The target was flavodoxin from Oscillospiraceae.

Target sequence: MKIAVRYYTRSGNTKKLAEAIADAVKVDAKDVTIPLMEKADILFLGCSYYAFDVDEAVKNFISENRKNIGKIVCFGTSAMMKSMIKPVKKVADAAGVQVAKDDFHCKGSFGPMHKGKPDENDLKRAADFAKMIMEQ

Starting minibinder sequence: GRSFEELFKEAMRLLVEFVLVAENGGKEEKLQELLNKLVEVYKEADNEEFKEMIKEEVVEALTDAGLPVEDFLKAINQ

Modelled complex:
């Protein structure tokens, strides 16, 4: 089984999750500017976003790497949303890429809101999530 | 009405300001003004996930400040 971890982050919150996930599944976390050089059976794809949309960098990554993506497992942070699946699935469906039903989401800090998030418990939960996905 | 993007930006601005005012022991009149505006955004929004998020964040901020939530909950149901 081949695993990749890719993330898009504006504030570093999603990068923290990506690194915890990547460590748990023993790969390097890389941002979405780094292409997939070989097929990944599972791609952990992390984003943070504003106003219920994923950044163009994420959309471009999915489109450009579609032939090397077996299945996307979403993770992410936001101040105001609970799940990344819907906006990612909209883009992935257009590219013919499967998105898993399970995702990981937690709060990320935003100004005075949610100070300290993601915290160490969130990072542990993200790592546990990644191990659970690997056991399926 | 206002677009989703406009409502989202306004809710974020209001929530940030509300939390700052509440943390710094701000005036009750200012807190009520911000809450009224958040109720307005809540009622104008038509995305259920976004409405639930506004509700959750306001209740959290009031609770953290030791303030009652009941008037806000009534207002969003009117």
């Amino acid at each position: 089984m081949k695993i990749a971890v890719r993330y898009y982050t504006r504030s570093g919150n999603t990068k923290k999750l990506a690194e915890a996930i990547a460590d748990a599944v023993k790969v390097d976390a890389k941002d979405v500017t780094i292409p997939l050089m070989e097929k990944a059976d599972i791609l952990f794809l992390g984003c943070s976003y504003y106003a219920f949309d994923v950044d163009e960098a994420v959309k471009n990554f999915i489109s450009e790497n579609r032939k090397n993506i077996g299945k996307i497992v979403c993770f992410g942070t936001s101040a105001m949303m609970k799940s990344m699946i819907k906006p990612v699935k909209k883009v992935a469906d257009a590219a013919g890429v499967q998105v898993a039903k399970d995702d990981f989401h937690c709060k990320g800090s935003f100004g005075p809101m949610h100070k300290g998030k993601p915290d160490e418990n969130d990072l542990k939960r993200a790592a546990d999530f990644a191990k659970m996905i690997m056991e399926q | 009405g206002r677009s989703f993007e406009e409502l989202f930006k306004e809710a974020m601005r209001l929530l940030v300001e509300f939390v700052l005012v509440a943390e710094n022991g701000g005036k009750e009149e200012k807190l009520q003004e911000l809450l009224n505006k958040l109720v307005e955004v809540y009622k104008e929004a038509d995305n259920e996930e976004f409405k639930e998020m506004i509700k959750e964040e306001v209740v959290e901020a009031l609770t953290d400040a030791g303030l009652p939530v009941e008037d806000f909950l009534k207002a969003i149901n009117q």

None of these binders was made or assayed, so every structure and binding outcome is a prediction.

The first variant was Asn36Asp+Met53Gly. Binder Asn36, on helix 2, had no steady partner, while Met53, on helix 3, rested against target Met80. With both mutations in place, the binder was predicted to outperform the starting design and became the incumbent. Gly53 only grazed Met80, Asp36 stayed unengaged, and binder Met12 gained target Ala79. Less bulk may have let the surfaces settle together, though neither mutation was isolated.

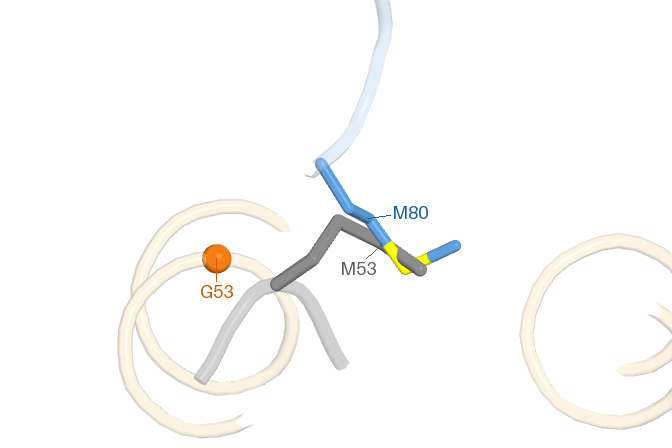
Met53Gly beside target Met80, with the old side chain gray, the new one orange and target residues blue. The close-ups each come from a single predicted structure, whose polar contacts are dashed; some don't hold up in repeat predictions, and the text doesn't count them.

Leu20Ala+Phe50Trp changed a helix 1 leucine touching target Pro112 and a helix 3 phenylalanine touching target Met80 and Met81. The computed verdict was greatly reduced binding. No reliable pose emerged, so contacts could not explain the loss.

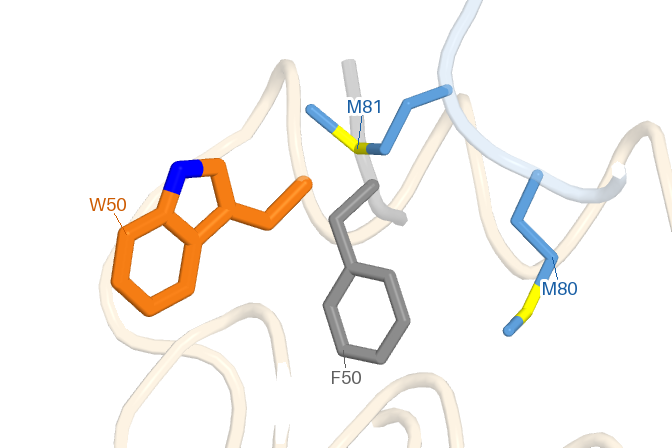
Phe50Trp, laid onto the earlier design's pose, with target Met80 and Met81.

Phe8Val replaced a helix 1 ring that lay against target Tyr50, Phe52, Met80 and Met81. Predicted binding was weaker than the incumbent's. Valine merely brushed Phe52, and was probably too short to span this patch of aromatics and methionines.

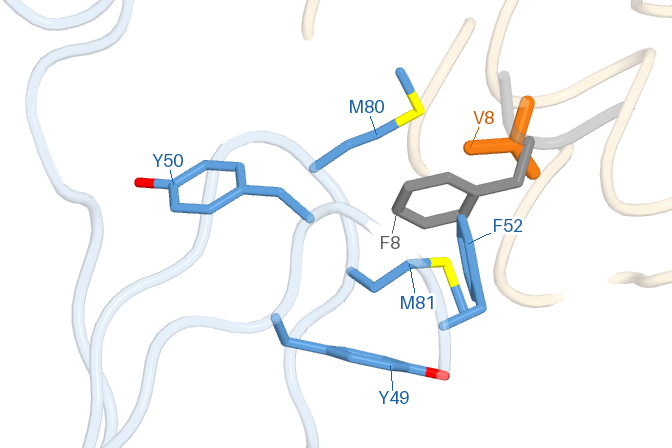
Phe8Val with target Tyr49, Tyr50, Phe52, Met80 and Met81.

Met12Phe+Phe50Met altered Met12, which reached from helix 1 to target Ala79, Met80 and Phe110, and Phe50, which covered target Met80 and Met81. The pair was expected to make the binder less potent. Phe12 added target Tyr50, but Met50 scarcely reached Met81. Lost packing at binder position 50 may have outweighed the gain.

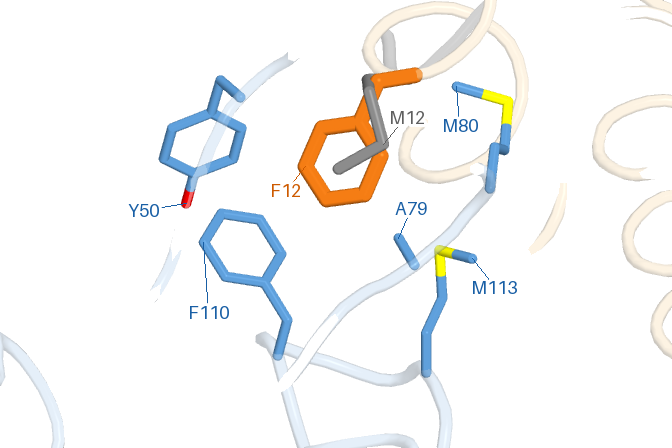
Met12Phe with target Tyr50, Ala79, Met80 and Phe110.

Glu57Asp+Glu60Asn changed two helix 3 glutamates, both salt-bridged to target Lys107. Glu57 also touched target Met113 and hydrogen-bonded to His114. With these in place, the modelled binder fell far behind the incumbent. Asp57 kept its partners, Asn60 disengaged, and binder Glu56 switched from target Lys82 to Lys107. Removing a charge may have left too few acids for both lysines.

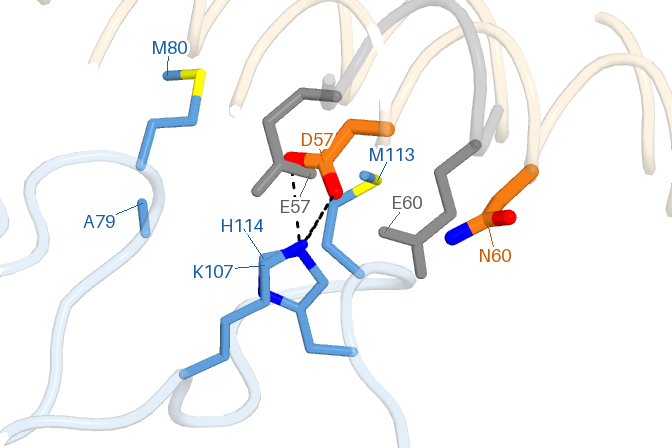
Glu57Asp+Glu60Asn with target Lys107, Met113 and His114.

Gly53Tyr+Glu60Leu replaced the glycine skimming target Met80 and an acid paired with target Lys107. The predicted verdict was much poorer binding. The complex could not be modelled with confidence, leaving crowding and lost charge as guesses.

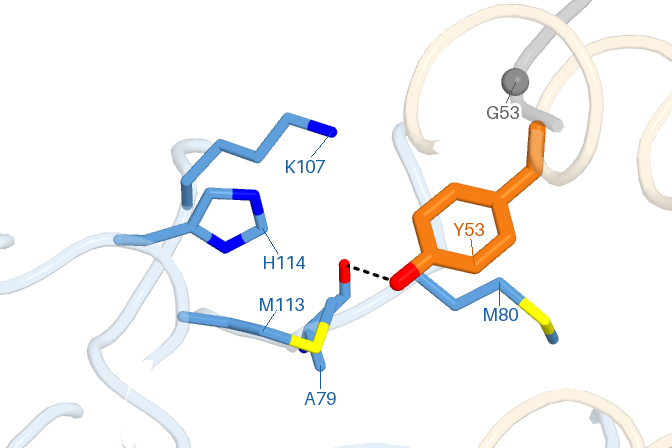
Gly53Tyr with target Ala79, Met80, Lys107, Met113 and His114.

Val16Thr+Gly53Phe changed the same glycine and a helix 1 valine lying on target Phe110 and Pro112. The computed interface was worse than the incumbent's. Thr16 kept only Pro112. Phe53 reached target Ala79 and Met80, but binder Glu5, Phe8 and Met12 lost target Phe52, Met81 and Met80, respectively. The ring may have displaced helix 1.

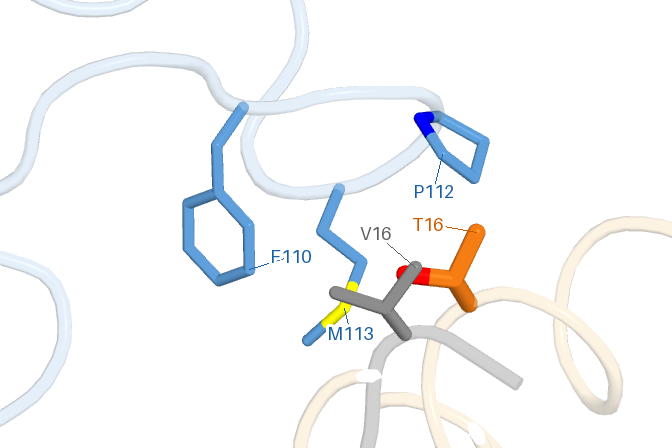
Val16Thr with target Phe110, Pro112 and Met113.

Ala11Ser+Glu49Pro altered a helix 1 alanine against target Met80 and a helix 3 glutamate that touched target Met81 and hydrogen-bonded to the Lys82 backbone. Modelling suggested a less potent binder. Ser11 hardly met Met80, and Pro49 had no lasting contact. Serine's polarity probably suited methionine poorly, and proline lacked a side chain able to hydrogen-bond.

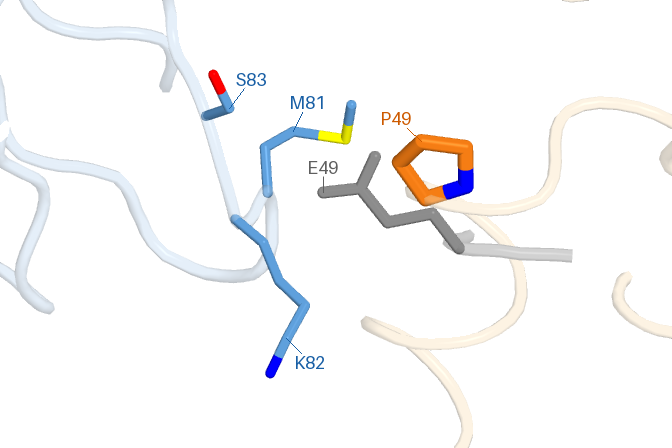
Glu49Pro with target Met81, Lys82 and Ser83.

Gly53Ala added a methyl group where glycine grazed target Met80. With it in place, the binder roughly matched the incumbent in predicted binding, and glycine was retained. Ala53 packed against Met80 and binder Met12 gained target Met113, but Glu49 lost its hydrogen bond to target Lys82. The gains and loss may have cancelled.

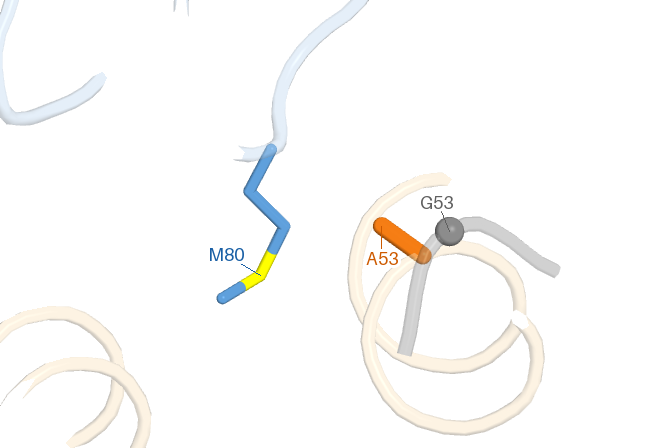
Gly53Ala beside target Met80.

Asn47Gln+Glu56Asp lengthened a loop residue that brushed target Met81 and shortened the helix 3 acid paired with target Lys82. The computed verdict was essentially unchanged binding, and the incumbent stayed. Gln47 made no steady contact, while Asp56 preserved the salt bridge, suggesting that charge mattered more there than length.

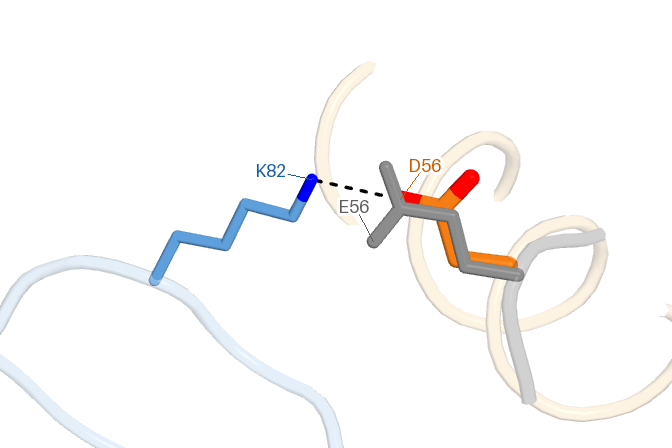
Glu56Asp beside target Lys82.

Leu20Met+Glu57Leu changed the leucine on target Pro112 and the glutamate engaging target Lys107, Met113 and His114. Predicted affinity fell below the incumbent's. Met20 held Pro112. Leu57 lay against target Met80 and Met113 but gave up the salt bridge and hydrogen bond. Binder Glu60 took over the bond to His114, apparently too little compensation, and helix 1 also lost some packing.

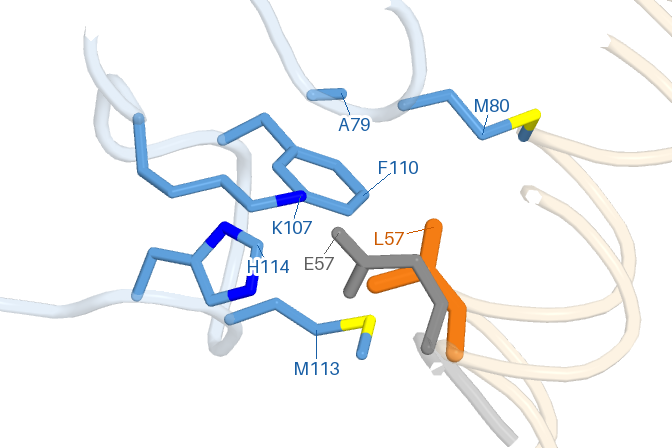
Glu57Leu with target Met80, Lys107, Met113 and His114.

Val19Thr introduced a hydroxyl where helix 1 met target Pro112 and Met113. It was predicted to make the binder more potent, and this variant became the incumbent. Thr19, similar in shape to valine, kept both partners, and binder Glu57 gained target Met80. No new hydrogen bond appeared, so the contacts did not clearly explain the improvement.

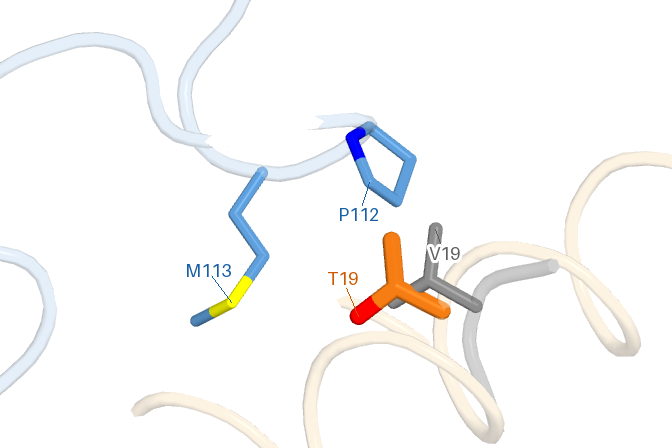
Val19Thr with target Pro112 and Met113.

Phe4His+Phe50Trp replaced a helix 1 ring skimming target Tyr49 and the ring on target Met80 and Met81. With both in place, the binder was predicted to underperform the incumbent by a wide margin. Both new residues settled on target Phe52, which binder Glu5 and Phe8 lost, while Glu49 gained a salt bridge to target Lys86. Both Trp50 variants fared badly, suggesting that tryptophan was too large here, though it was never tried alone.

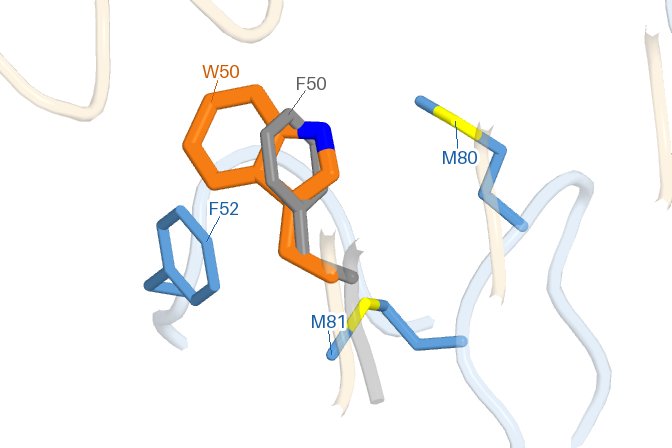
Phe50Trp with target Phe52, Met80 and Met81.

Glu23Gln+Gly53Ala neutralized a helix 1 acid paired with target Lys115 and enlarged the glycine near target Met80. The modelled verdict was about equal binding, so neither mutation was kept. Gln23 traded the salt bridge for a hydrogen bond to the target Pro112 backbone, perhaps an even exchange. Ala53 again met Met80, while binder Phe8, Glu49 and Glu57 lost some contact.

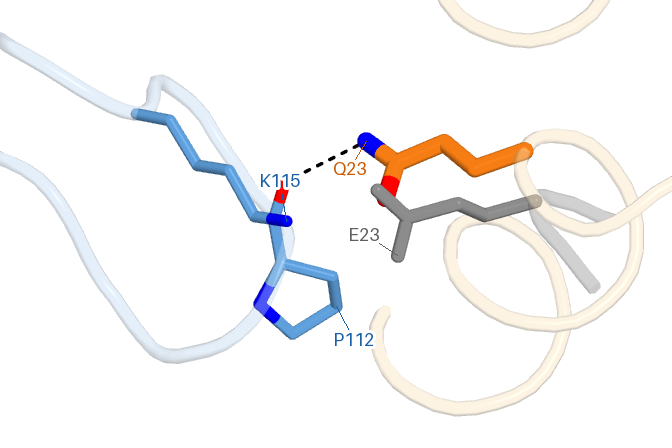
Glu23Gln with target Pro112 and Lys115.

Leu20Ala+Glu56Asp shortened the residues contacting target Pro112 and Lys82, respectively. Predicted binding was better than the incumbent's, and both mutations were carried forward. Ala20 still touched Pro112 and Asp56 kept the salt bridge, leaving the gain unexplained by contacts. The result also pointed to Trp50 as the likelier problem in the earlier Leu20Ala variant.

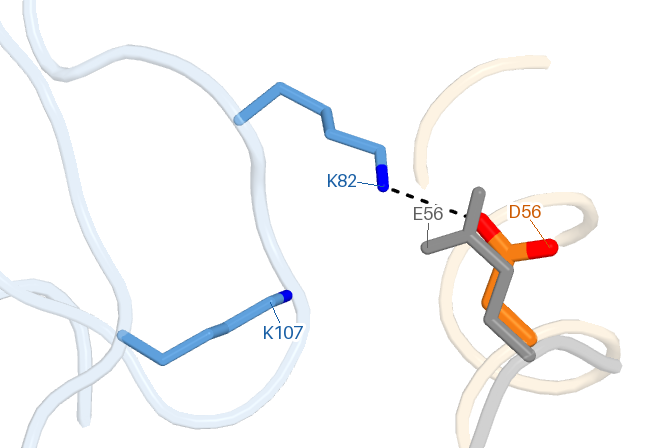
Glu56Asp with target Lys82 and Lys107.

Phe8Ile replaced the ring that by then spanned target Tyr49, Tyr50, Ala51, Phe52, Met80 and Met81. It was expected to leave the binder less potent than the incumbent. Ile8 retained only Ala51 and Phe52. Binder Glu5 and Lys9 lost Phe52, although binder Phe50 gained it. Like valine, isoleucine seemed unable to stand in for a broad, flat ring.

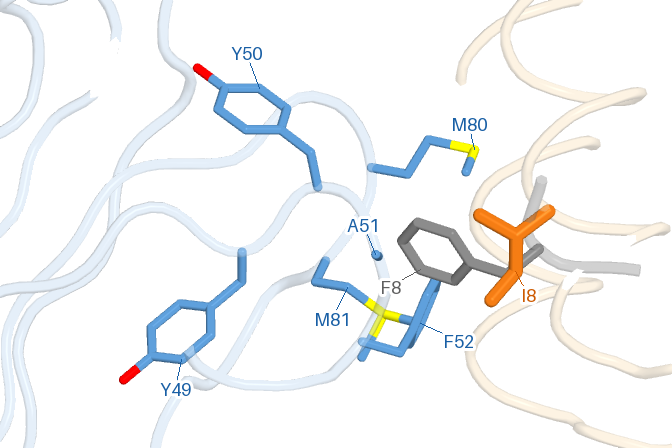
Phe8Ile with target Tyr49, Tyr50, Ala51, Phe52, Met80 and Met81.

The best design overall carried Val19Thr+Leu20Ala+Asn36Asp+Met53Gly+Glu56Asp. It had a confidently modelled interface and was predicted to bind far better than the start.

Final sequence: GRSFEELFKEAMRLLVEFTAVAENGGKEEKLQELLDKLVEVYKEADNEEFKEGIKDEVVEALTDAGLPVEDFLKAINQ

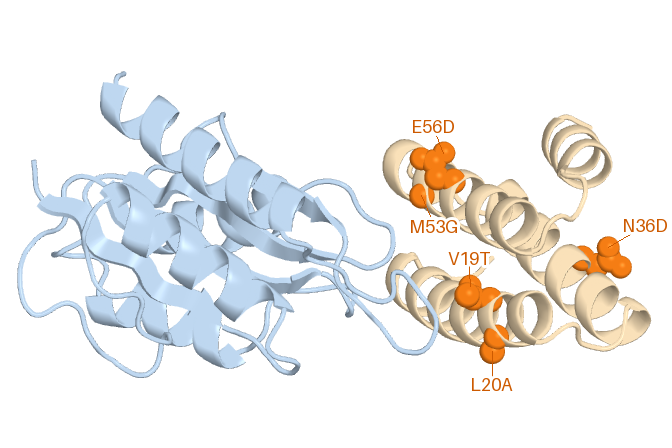
The final complex, with the target pale blue, the binder pale orange and side chains that differ from the start as orange spheres.

The predictions favored hydrophobic cover of the target's loops around Phe52, Met80 and Phe110, supplied by binder Phe8, Met12, Leu15, Val16 and Phe50. The evidence was clearest for Phe8. They also favored threonine at binder position 19, accepted alanine at 20 beside target Pro112, and leaned toward glycine or alanine at 53. Acids at 56, 57 and 60 suited target Lys82, Lys107 and His114, although Glu60 was not among the final contacts. Binder Glu49 supplied hydrogen bonds to the target backbone, whereas the charge at 23 appeared dispensable. The predictions disfavored valine or isoleucine at 8 and, on evidence from paired mutations only, tryptophan or methionine at 50, aromatics at 53, proline at 49 and loss of the acid at 57 or 60.